# Designing a minibinder against insect pyridoxal kinase

The target was pyridoxal kinase from Neoptera, the enzyme that phosphorylates vitamin B6.

Target sequence: MSSNIQHRVLSIQSHVVHGHVGNKSAVFPMQVLGFEVDPINSVQFSNHTGYKQGFKGQVLNEKELAEVYSGLVDNDLHKLYTHLLTGYVGNPTFLREIANILKSLRAVNKKLVYGK

Starting binder, 65 residues: DEEEEVEGFRIILRFFARIYKEARREGDEEMMRRILKAVAVIREEQRSEAVDEAVEEFERRVRSN

The site centered on a largely nonpolar helical stretch of the target, including A26, F28, P29, M30, V32 and L33. Around it lay strand residues such as H83, L85 and V113, and loops carrying H20 and H48. The binder met this surface with two helices.

All structures and binding changes here came from a computational model assessing predicted interfaces, not from measurements. Each round applied one or more swaps to the reference, meaning the best design so far, and was compared with it. Swaps always name binder residues.

## Round 1: E5D/I19M/M31Y

E5D/I19M/M31Y was predicted to diminish binding sharply. The shorter aspartate lost the hydrogen bond from binder E5 to the backbone of target H20. Position 19 moved from target H83 to L33 and F35, while the tyrosine gained a hydrogen bond to target H7 but gave up F35. Lost reach at position 5 may have mattered, though no swap was tested alone.

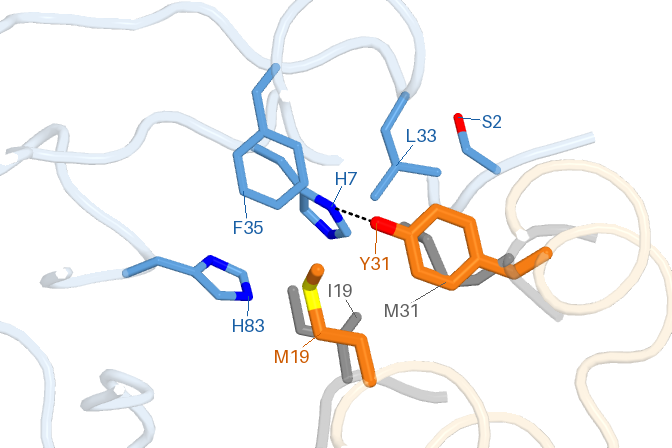
M31Y and I19M near target H7, L33, F35 and H83, with old side chains gray, new ones orange and target residues blue. Here and below, any dashes link polar atoms that lie close in one sampled model; the text follows the consensus of the predictions, so the two can differ.

## Round 2: E45M

E45M was computed to be favorable and became the reference. The glutamate, in the second helix, had rested against target F28, whereas methionine lay against H20, S25 and P29. Binder F9 also gained contact with target H20 and S25. A flexible, uncharged chain probably suited this partly nonpolar patch better than a carboxylate.

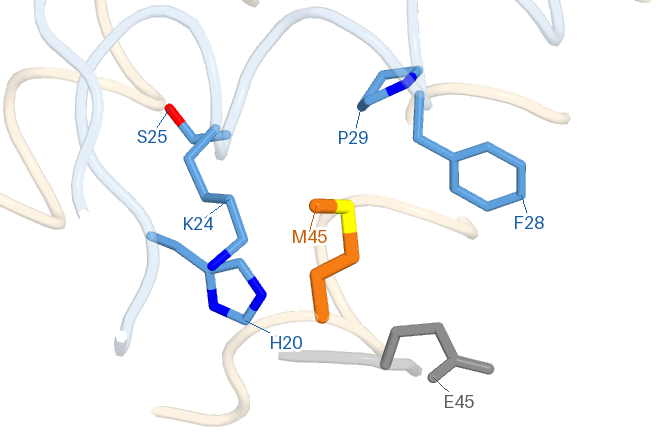
E45M among target H20, S25, F28 and P29, with the old binder laid onto the new pose.

## Round 3: E26Q

Predicted binding was essentially unchanged by E26Q, which was not kept. Binder E26, in the first helix, had touched target M1, and glutamine found no lasting partner. That contact with the chain terminus seemed to be worth little.

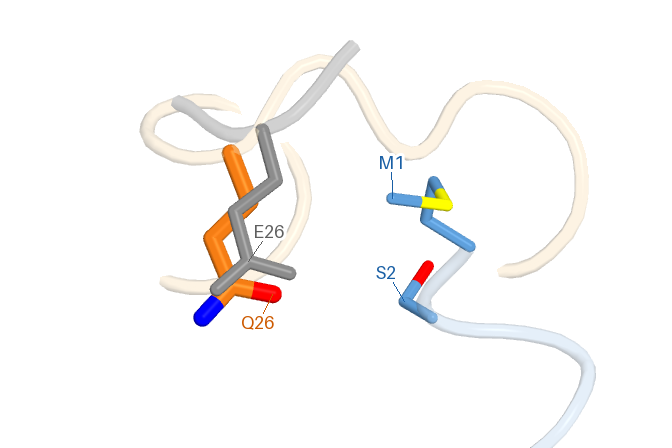
E26Q beside target M1 and S2.

## Round 4: M45S

M45S was predicted to diminish binding. Serine gave up the methionine's contacts with target H20, S25 and P29 and only grazed F28. This suggested that methionine contributed length and nonpolar surface beyond simply removing a charge.

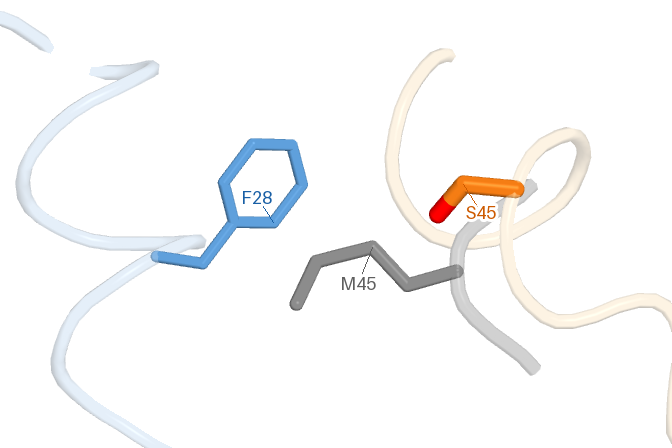
M45S near target F28, with the old binder overlaid on the new pose.

## Round 5: E4H/R14M/I35Y

The combination E4H/R14M/I35Y was computed to be strongly unfavorable. Binder E4 had hydrogen-bonded to both the backbone and side chain of target T49, and histidine kept neither bond. Position 14 lost a faint contact with target K116, and tyrosine at 35 merely brushed target L33, where isoleucine had sat firmly. The lost hydrogen bonds were a plausible cause, but the three effects could not be separated.

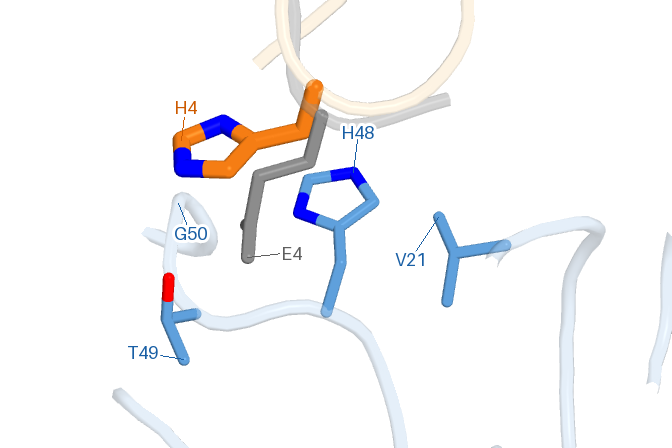
E4H near target V21, H48, T49 and G50.

## Round 6: K37R/I42V

K37R/I42V was computed to be about neutral, so the reference stayed. Arginine lay against target V32 as lysine had, and valine preserved the contact with target P29. Both second-helix positions apparently tolerated these conservative changes.

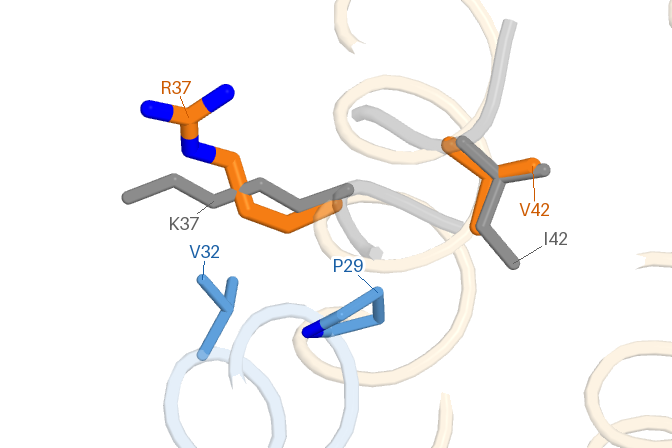
K37R and I42V with target P29 and V32.

## Round 7: I42L

I42L was predicted to diminish binding. Leucine still touched target P29, but binder M45 lost target H20 and S25, and binder A38 traded target P29 for L33. Isoleucine and valine both branch next to the backbone, whereas leucine branches farther out, a shape that may have disturbed its neighbors.

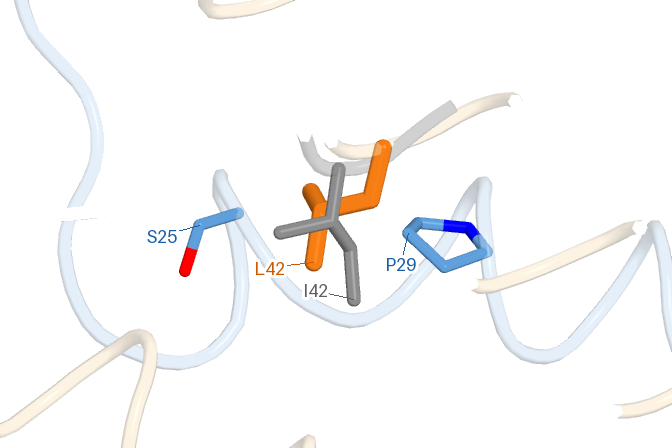
I42L beside target S25 and P29.

## Round 8: F9L/D28E/K37E

Together, F9L/D28E/K37E were predicted to diminish binding greatly. Leucine lost the phenylalanine's contacts with target H20 and S25, and glutamate at 37 left target V32. Position 28, in a binder loop, exchanged a glancing contact with target M1 for one with H7. Both helices thus lost contacts, and either loss could have contributed.

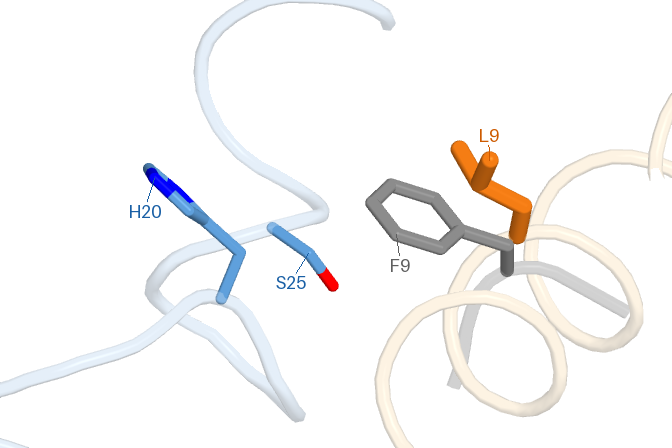
F9L near target H20 and S25.

## Round 9: I19E

The single swap I19E was computed to be highly unfavorable. Isoleucine, in the first helix, had sat loosely near target L33, F35 and H83, and glutamate actually gained a hydrogen bond to H83. That bond probably could not repay the cost of stripping water from a charged group in such nonpolar surroundings.

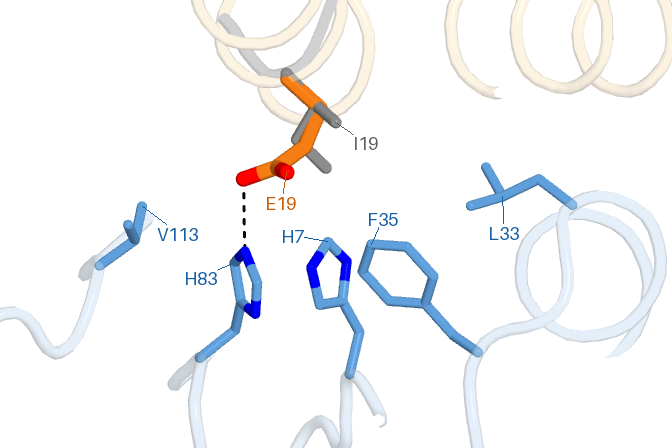
I19E among target H7, L33, F35, H83 and V113.

## Round 10: F9T

F9T was predicted to diminish binding. Like leucine earlier, threonine made no lasting contact with target H20 or S25, and binder M45 also lost target S25. The broad aromatic ring seemed to span a gap that smaller side chains could not.

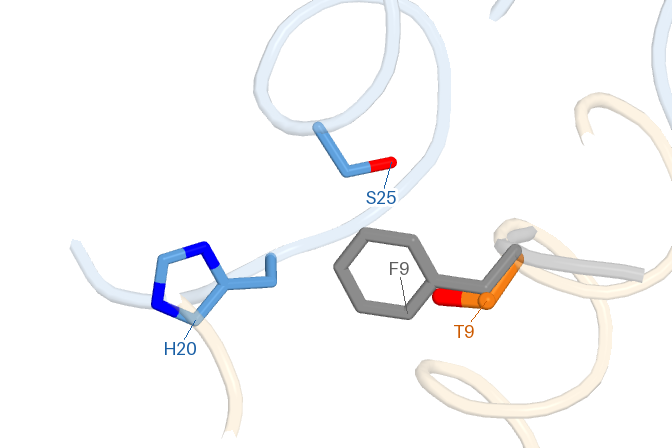
F9T with target H20 and S25.

## Round 11: D1P/I35V

D1P/I35V was predicted to boost binding, and both swaps were carried forward. Proline dropped the aspartate's faint contact with target H48, which binder E2 now touched. Valine, one carbon smaller than isoleucine, stayed against target L33. These modest changes did not clearly explain the gain or show which swap supplied it.

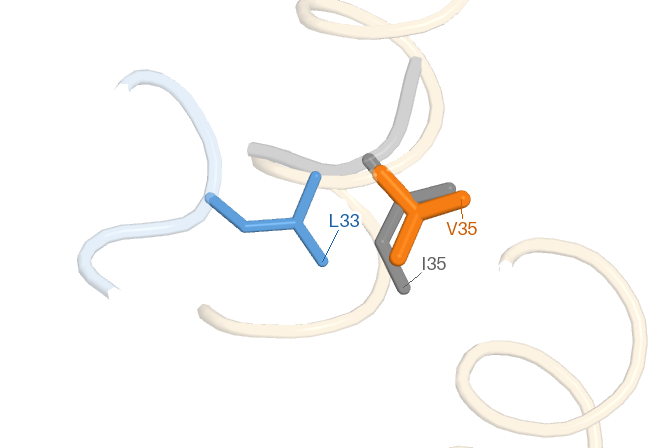
I35V beside target L33.

## Round 12: E5I

Against the new reference, E5I was computed to be unfavorable. Isoleucine kept contact with target H48 but lost V21 and H20, including the hydrogen bond to the H20 backbone. Aspartate had lost that bond too, suggesting that it needed both glutamate's polar end and its length.

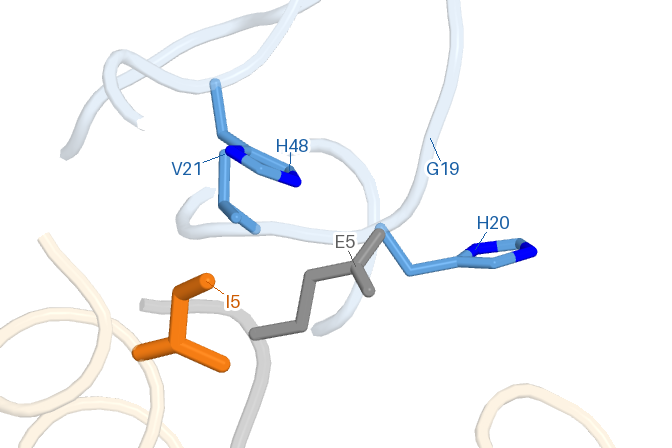
E5I near target G19, H20, V21 and H48.

## Round 13: A38H

A38H was predicted to diminish binding severely. Histidine touched target P29 and V32 just as alanine had, but binder F9, on the other helix, lost target H20 and S25. The ring may have been too bulky for a spot where the second helix ran close to the target.

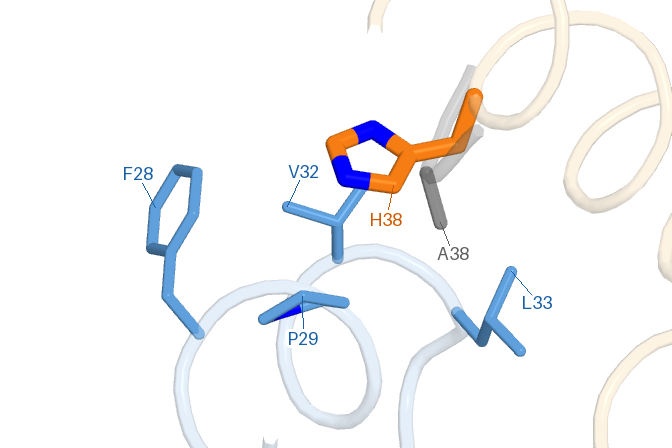
A38H facing target F28, P29, V32 and L33.

## Round 14: A38V

A38V was computed to be very unfavorable as well. Valine added target L33 to the contacts with P29 and V32, yet binder F9 again came away from target H20 and S25. Since even a small nonpolar enlargement was costly, size seemed a likelier problem than polarity.

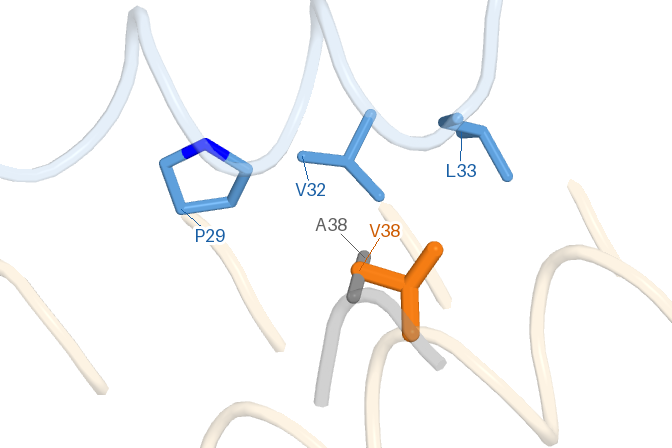
A38V facing target P29, V32 and L33.

## Round 15: M31K

M31K was predicted to diminish binding. Both side chains touched target H7 from the second helix, and the only loss was a hydrogen bond from binder E26 to the backbone of target M1. The contacts explained little, though a charge may have been poorly suited to the neighborhood of target L33 and F35.

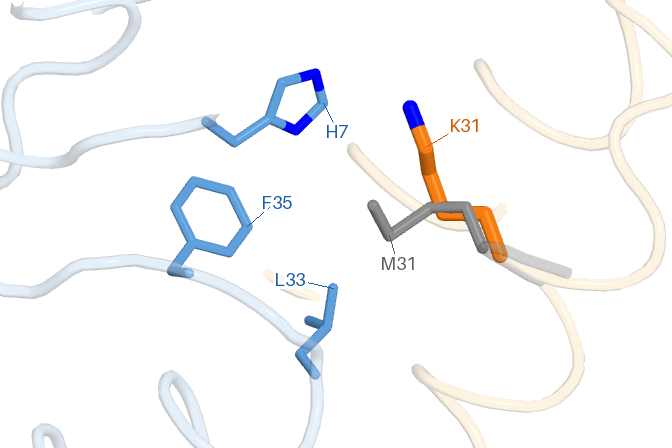
M31K near target H7, L33 and F35.

## Round 16: G8S

G8S was computed to be favorable and joined the reference. Glycine had only skimmed target S25, whereas serine rested against V21 and hydrogen-bonded to the backbone of G22. A small polar side chain apparently fitted the space beside this target loop. Replacing a flexible glycine may also have steadied the first helix.

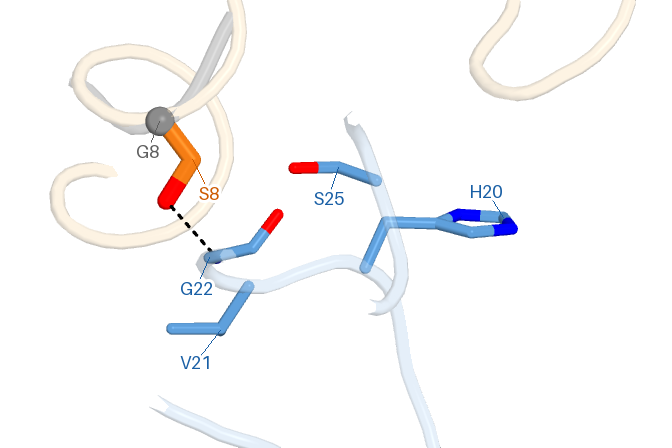
G8S beside target H20, V21, G22 and S25.

## Round 17: F16V

F16V left predicted binding about where it was and was not adopted. The ring had covered target P29, M30 and L33, while valine hardly reached L33. Binder I12 regained target M30 and binder M31 picked up target L33, so other nonpolar residues may have compensated.

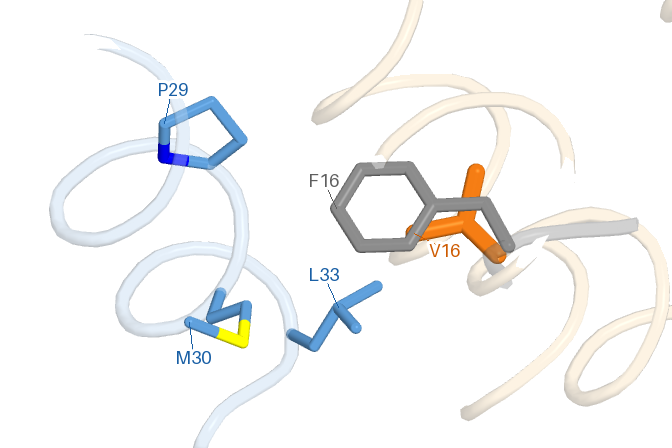
F16V with target P29, M30 and L33.

## Round 18: F9P/A38L/Q46L

F9P/A38L/Q46L was computed to be strongly unfavorable. Position 9 lost target H20 and S25, position 38 lost target V32, and loop position 46 lost its light touch on target H20. The binder shifted, and its E4 no longer hydrogen-bonded to target T49. Proline can distort a helix and leucine probably crowded position 38, but neither effect was isolated.

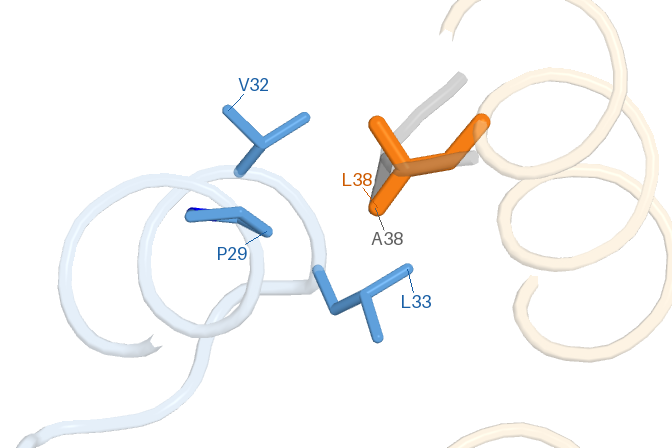
A38L near target P29, V32 and L33.

## Round 19: E2S/E7R/I12L

E2S/E7R/I12L was predicted to boost binding and became the reference. Serine sat more firmly against target H48, and arginine reached target Y88 where glutamate had lacked a partner. Leucine at 12 kept target A26 and extended to P29 and M30, covering more of the nonpolar helix. Any of the three could have contributed.

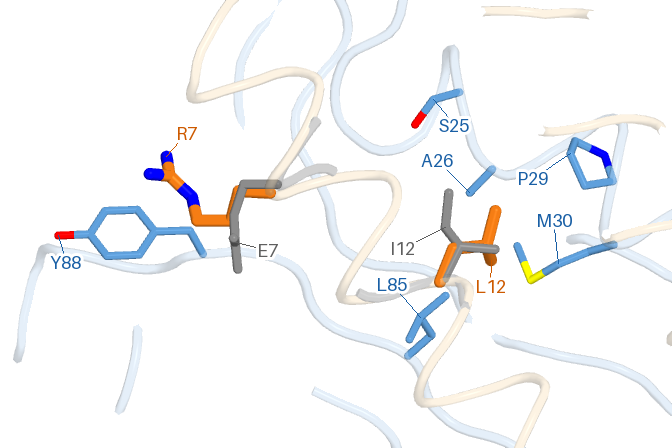
I12L and E7R among target A26, P29, M30, L85 and Y88.

## The resulting design

The best design was the one from round 19, carrying D1P/E2S/E7R/G8S/I12L/I35V/E45M. Together these swaps were predicted to boost binding greatly over the start, and the interface was modelled with confidence.

Final sequence: PSEEEVRSFRILLRFFARIYKEARREGDEEMMRRVLKAVAVIREMQRSEAVDEAVEEFERRVRSN

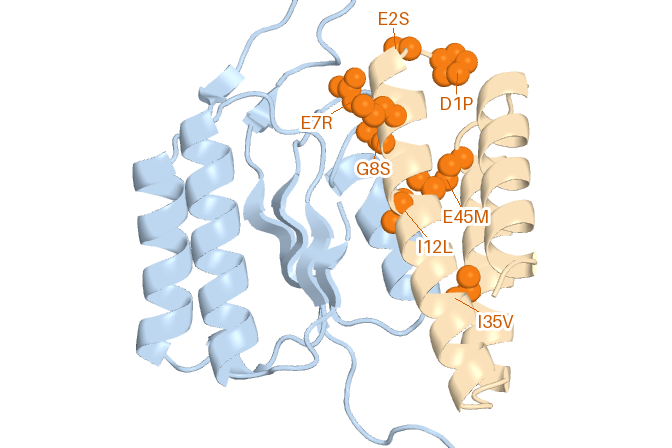
The final complex, with the target pale blue, the binder pale orange and side chains that differ from the start as orange spheres.

## What this target wants from a binder

At the target's loops, the predictions favored polar side chains of suitable length. Binder E4 hydrogen-bonded to target T49, while binder E5 and S8 bonded to the backbone at target H20 and G22, respectively. Beside target H20 and S25, they favored an aromatic ring at binder position 9 and a long, uncharged methionine at 45.

Along the target's helix, the favored surface was nonpolar and closely fitted: alanine at binder position 38, isoleucine or valine at 42, and valine at 35 and leucine at 12, though those last two arrived alongside other swaps. Binder F15 lay against target M30, H83 and L85 but was never varied, and the ring at binder position 16 appeared dispensable.

The predictions argued against enlarging binder position 38, placing leucine at 42, shrinking 9 or 45, removing the hydrogen bonds to the loops, and introducing glutamate at 19 or lysine at 31. An added contact was no guarantee of better predicted binding when the side chain's size or charge seemed at odds with its surroundings.